Engineer: The target is ketohydroxyglutarate aldolase from Pseudonocardiaceae.

Target sequence: MAGRVLVSVADGHAIDDVAAACSAAGLQVEKVLRGVGVVVGTCDDEHRDGLSAVTGVGAVEPDREVRLDPPDSGVQ

Starting binder: SMLMRILRAARELVETTPVFDDRAFSTLKTYLVKMYDVRDERRAELGAGGGEEIKRDERMVKEFEATFKRGKERLKAYRAARAAAQNNQ

Computed backbone of the complex, before any changes:
């Protein structure tokens, strides 16, 4: 089962290097958010533990649905 | 707009949360991903003809990134305060 994950890049590591290492470990990189140090991609459950072991990876979190104000409040 | 809603939610979270711990920062990260997803969807829908709207969207993304960096600083301060409390023995 594949799922979308957020990979936080630890301080002192280049995000492009970390993204490449994550790709080699099974992450299908979708976005590299250089301004904020996060890599977004898709990963099978069987490879998820390997992502956490990549040098420069601080955290691996599943992408979660965002809940905001009710639809009829502040919506244009 | 959805981008403005996400930006407002992120600002409120960072500015009004009394204790900005790891849990608060995790919520901010979910807002981050949604912000970029919406921006990318709009860019694809607008195409080459949406120049002014694309510029407006990018300004909101820049404001979000500034807010996110403020959240990182708040988390760093929280972690430093906790570390200092543990060194009190």

Analyst: All structures and binding outcomes here are computed rather than measured, so treat them as plausible estimates.

Engineer: What does Thr30Leu do in the binder's second helix?

Analyst: It gives a better predicted binder and becomes the running best. Threonine rests against the target's Arg64, while leucine also reaches Asp63 and Val66, although binder Lys34 loses its contact with Val66. A larger nonpolar side chain probably covers this loop more fully.

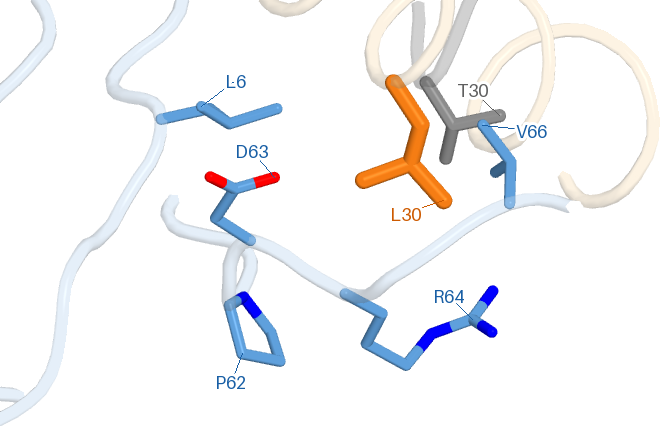
Thr30Leu is shown near target Asp63, Arg64 and Val66, with the old side chain gray, the new one orange and target residues blue. Throughout, dashed lines are the polar contacts of just the one model drawn; some don't hold up in repeat predictions, and the text doesn't count them.

Engineer: What about adding Arg5Met in the first helix and Phe68Val in the third?

Analyst: That is a far poorer predicted binder. Methionine gives up arginine's contact with target Leu68. Valine still meets target Val36, with much less bulk than phenylalanine, and binder Lys72 gains a hydrogen bond to that residue's backbone. Either substitution could be responsible.

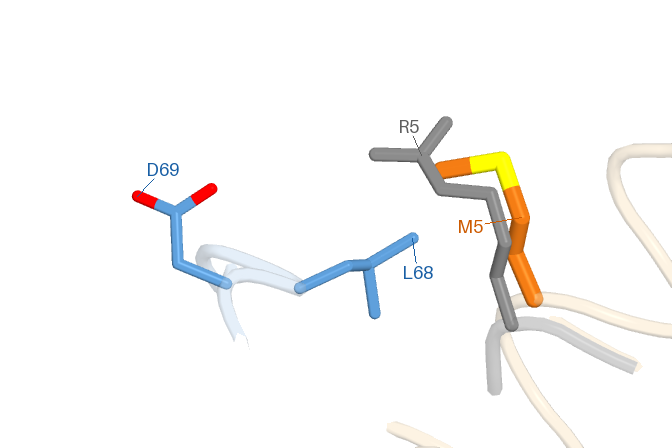
Arg5Met is shown with target Leu68 and Asp69.

Engineer: How do Glu12Arg in the first helix and Tyr36Ile in the second fare?

Analyst: Together they make a better predicted binder, and both carry forward. Arginine grazes target Asp69, where glutamate has no lasting contact, and isoleucine keeps tyrosine's contact with target Leu33. Binder Lys76 gains a salt bridge to target Asp11. Removing a negative charge near Asp69 may help, but this step isolates neither substitution.

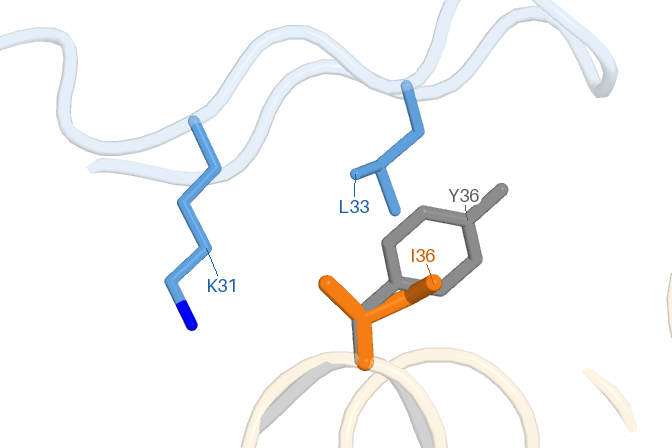
Tyr36Ile is shown near target Lys31 and Leu33, with the old binder laid onto the new pose.

Engineer: And Asp37Glu, in the second helix?

Analyst: The result is a much poorer predicted binder. Aspartate forms salt bridges with the target's Arg4 and Lys31, while glutamate keeps only Arg4. The shorter side chain seems to place its charge where both can reach it, even though that also puts it near the target's acidic Glu30 and Asp63.

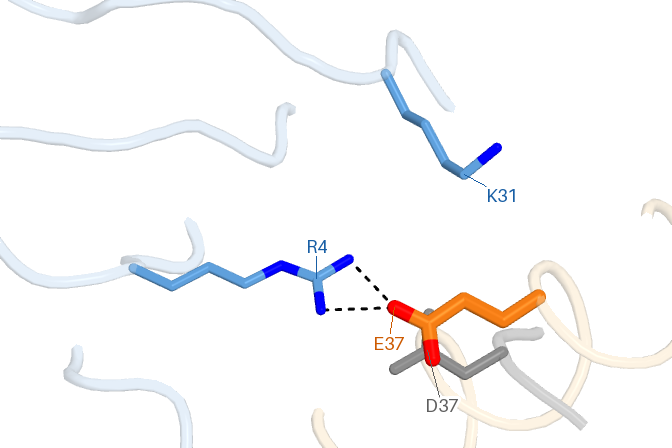
Asp37Glu is shown with target Arg4 and Lys31.

Engineer: What happens next door with Ile36Asn?

Analyst: Predicted binding is about the same, so isoleucine stays. Both residues lie against target Leu33, which suggests this contact does not require a strongly hydrophobic partner.

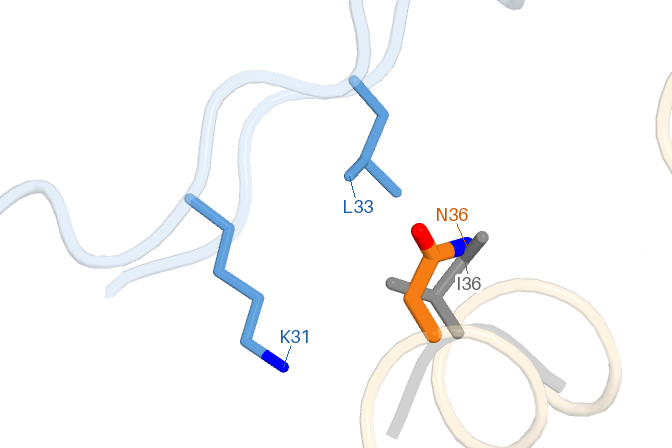
Ile36Asn appears beside target Lys31 and Leu33.

Engineer: Suppose the second helix takes both Ser26Gly and Tyr31Phe?

Analyst: The design becomes a far poorer predicted binder. Glycine loses serine's hydrogen bond to target Glu61 and may also loosen the helix. Phenylalanine retains tyrosine's packing against target Val66 and Leu68, but lacks its hydroxyl. The lost hydrogen bond is a plausible cause, though the two effects cannot be separated.

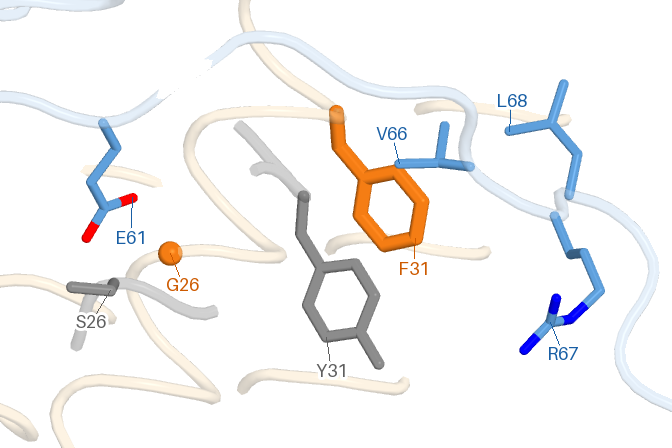
Tyr31Phe and Ser26Gly are shown with target Glu61, Val66, Arg67 and Leu68.

Engineer: Back in the first helix, what does Arg12Met do?

Analyst: It yields a comparable predicted binder, and arginine is retained. Methionine brushes target Asp69 just as arginine does, while the salt bridge from binder Lys76 to target Asp11 disappears. Neither that bridge nor a positive charge at position 12 appears essential.

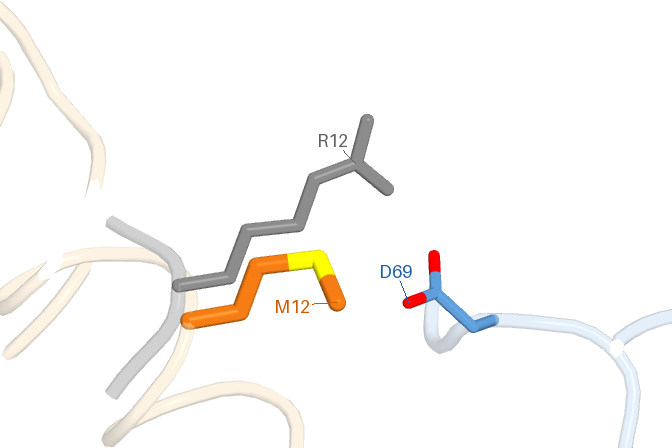
Arg12Met is shown beside target Asp69.

Engineer: How about Ala24Ser in the second helix with Val61Met in the third?

Analyst: This pair makes a much poorer predicted binder. Neither position holds a stable contact with the target, before or after. Binder Ile36 gains contact with target Lys31, and binder Glu65 loses contact with target Val36, but these shifts do not readily explain the drop. The binder's own helix packing may be disturbed.

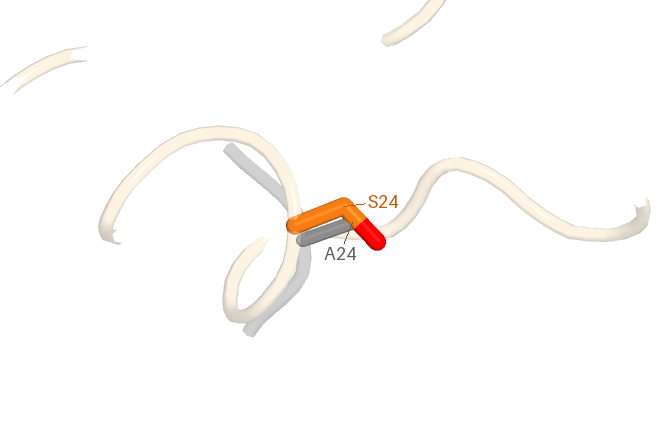
Ala24Ser is shown with no target residue close enough to draw.

Engineer: What comes of Leu30Arg in the second helix?

Analyst: A far poorer predicted binder. Arginine keeps leucine's contacts with target Arg64 and Val66 but loses Asp63. Placing a positive charge beside Arg64, where a nonpolar side chain fits, is probably unfavorable.

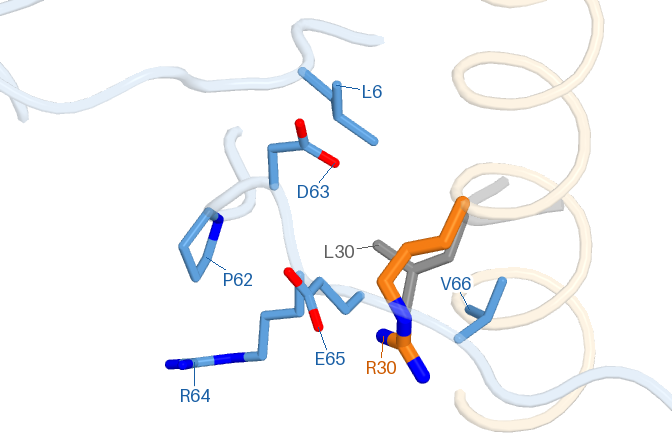
Leu30Arg appears with target Leu6 and the stretch from Pro62 to Val66.

Engineer: And Leu30Phe, together with Ser1Gln at the binder's amino terminus?

Analyst: That too is a much poorer predicted binder. Glutamine loses serine's faint contact with target Gln76. Phenylalanine adds target Leu6, Glu61 and Pro62 to leucine's partners, and binder Thr27 gains a hydrogen bond to target Arg64. The ring may be too bulky to sit comfortably despite its wider reach, though its effect is not isolated.

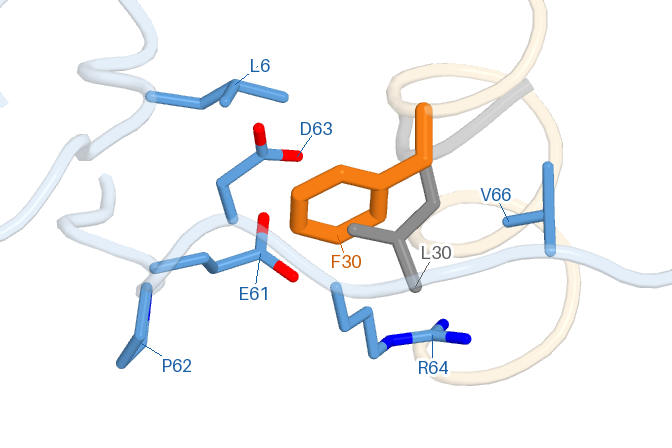
Leu30Phe is shown among target Leu6, Glu61, Pro62, Asp63, Arg64 and Val66.

Engineer: Where does Arg12His in the first helix land?

Analyst: About level with the running best in predicted binding, so arginine stays. Histidine loses the light touch on target Asp69, which apparently contributes little.

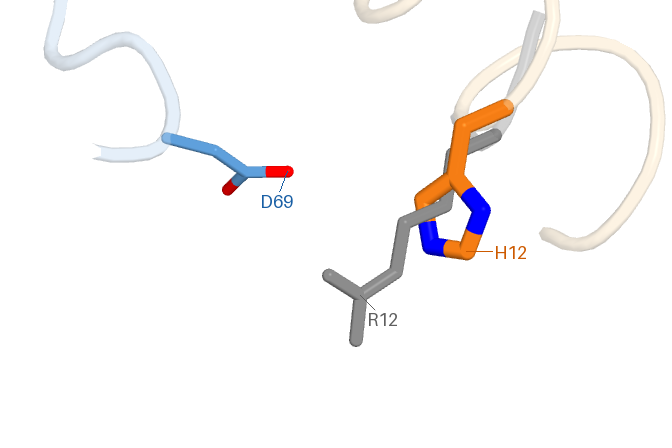
Arg12His is shown with target Asp69.

Engineer: What does Leu32Ala do in the second helix?

Analyst: It produces a better predicted binder, the new running best. Leucine contacts the target's Leu33, Val36 and Val38, whereas alanine keeps only Val36. Meanwhile binder Val33 gains target Val40, and binder Glu65 shifts from target Val36 to Gly35. The smaller side chain may let the helix settle more snugly against the target's strands.

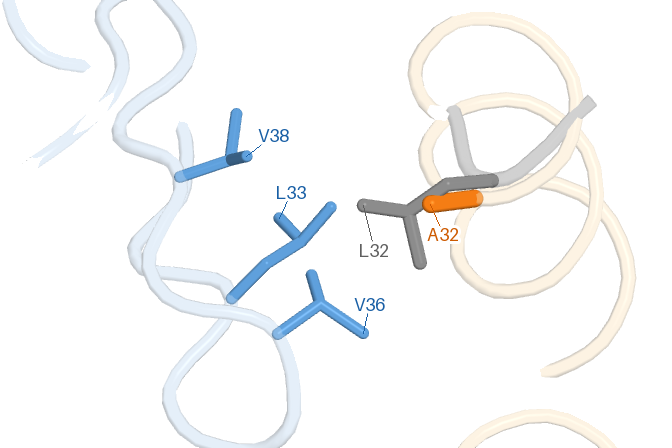
Leu32Ala is shown with target Leu33, Val36 and Val38.

Engineer: From there, how does Ile6Leu in the first helix compare?

Analyst: It is an equivalent predicted binder, and isoleucine remains. Both side chains nestle against target Leu68, so their similar size and hydrophobicity seem to matter more than where they branch.

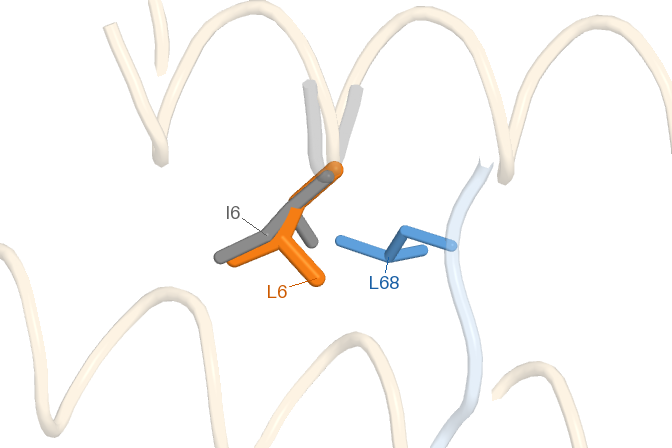
Ile6Leu appears beside target Leu68.

Engineer: What about Lys72Arg in the third helix?

Analyst: Predicted binding hardly changes, so lysine stays. Its salt bridge to target Asp11 gives way to a hydrogen bond between arginine and the backbone of target Val36. One polar contact may offset the other.

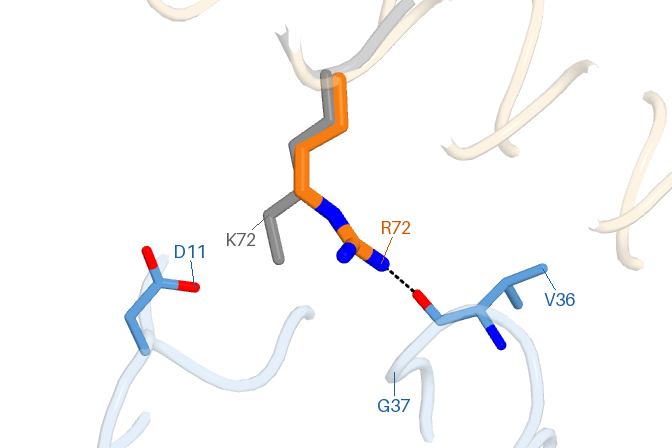
Lys72Arg is shown with target Asp11, Val36 and Gly37.

Engineer: And Arg5Gln in the first helix?

Analyst: This is a similar predicted binder, and it is not carried forward. Arginine hydrogen bonds to the backbone of target Asp69 and leans on Pro71, while glutamine only skims Leu68 and Asp69. That tolerance hints that Phe68Val drives the earlier paired loss, although both the replacement at position 5 and the background differ.

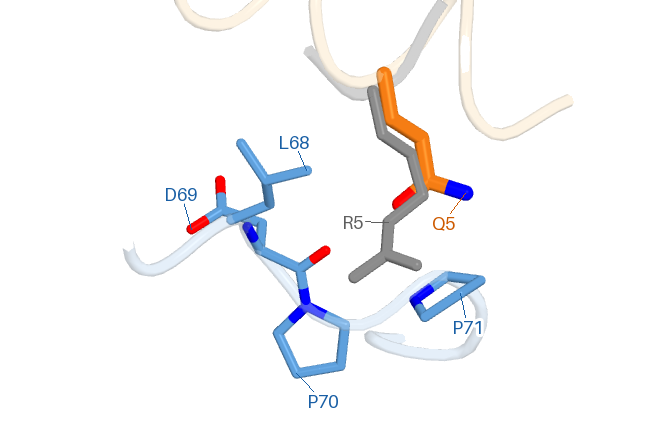
Arg5Gln is shown along target Leu68, Asp69, Pro70 and Pro71.

Engineer: How does a step combining Met2Glu in the first helix and Ile36Tyr in the second turn out?

Analyst: Neither better nor poorer as a predicted binder, so the running best stands. Glutamate loses methionine's marginal contact with target Leu68, while tyrosine keeps target Leu33 and adds Val36. Both effects may be small, or they may cancel.

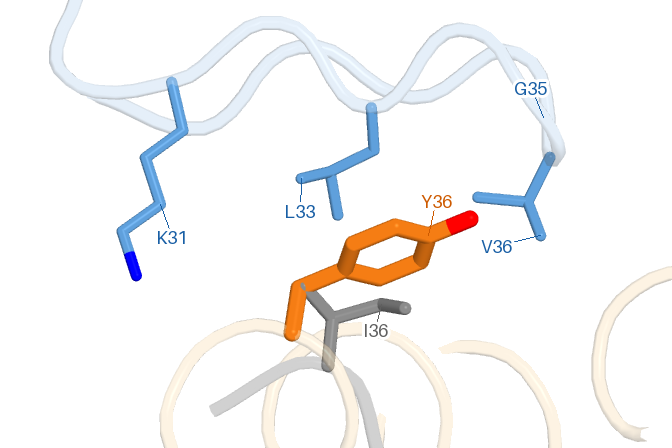
Ile36Tyr appears with target Lys31, Leu33, Gly35 and Val36.

Engineer: What does Leu30His do in the second helix?

Analyst: It makes a poorer predicted binder. Histidine keeps leucine's partners, adds target Glu61 and hydrogen bonds to the backbone of Pro62. Binder Ser26 and Thr27 also gain hydrogen bonds to target Arg64. Burying a polar ring may cost more than those bonds return.

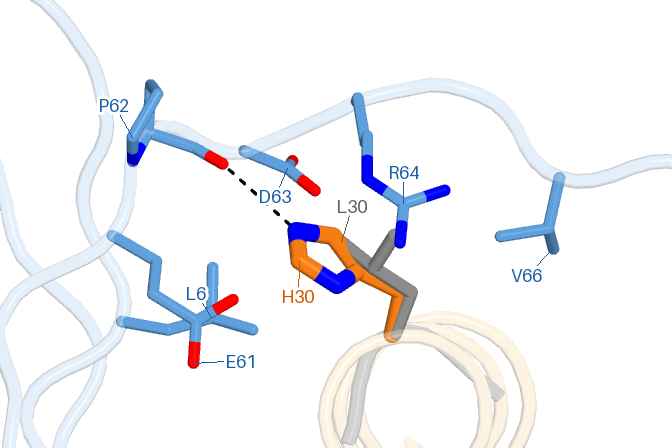
Leu30His is shown among target Leu6, Glu61, Pro62, Asp63, Arg64 and Val66.

Engineer: Which design is best overall?

Analyst: The one carrying Glu12Arg, Thr30Leu, Leu32Ala and Tyr36Ile. It is a far better predicted binder than the start, with a confidently modelled interface.

Final binder: SMLMRILRAARRLVETTPVFDDRAFSTLKLYAVKMIDVRDERRAELGAGGGEEIKRDERMVKEFEATFKRGKERLKAYRAARAAAQNNQ

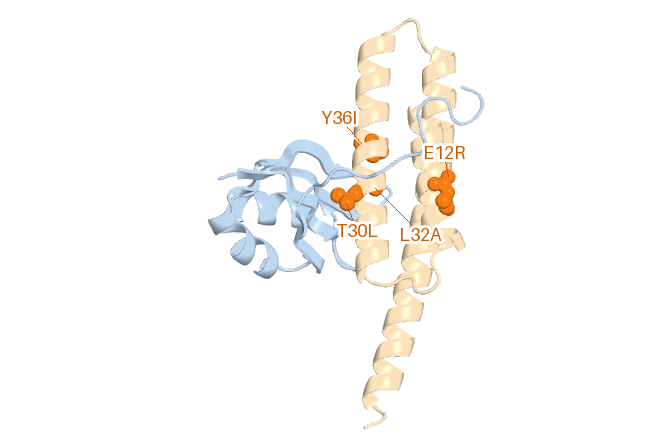
The final complex is shown with the target pale blue, the binder pale orange and side chains that differ from the start as orange spheres.

Engineer: So what does this target want from a binder?

Analyst: The predictions favor an interface built around the binder's second helix. Position 30 suits a medium-sized aliphatic side chain, leucine, against target Leu6, Asp63, Arg64 and Val66. Position 32 does better with small alanine, and position 37 with aspartate bridging target Arg4 and Lys31.

Paired substitutions give weaker support for keeping the binder's polar Ser26 by target Glu61, its aromatic Tyr31 on target Val66 and Leu68, and its bulky Phe68 on target Val36, along with its Ala24 and Val61. Binder Lys29 and Asp40 form salt bridges to target Glu61 and Lys31 respectively, but neither is varied. Binder positions 5, 6, 12, 36 and 72 tolerate some change.

The predictions disfavor arginine and probably rings at position 30, and the longer acid at 37. They favor side chains that fit, even over those that touch more of the target.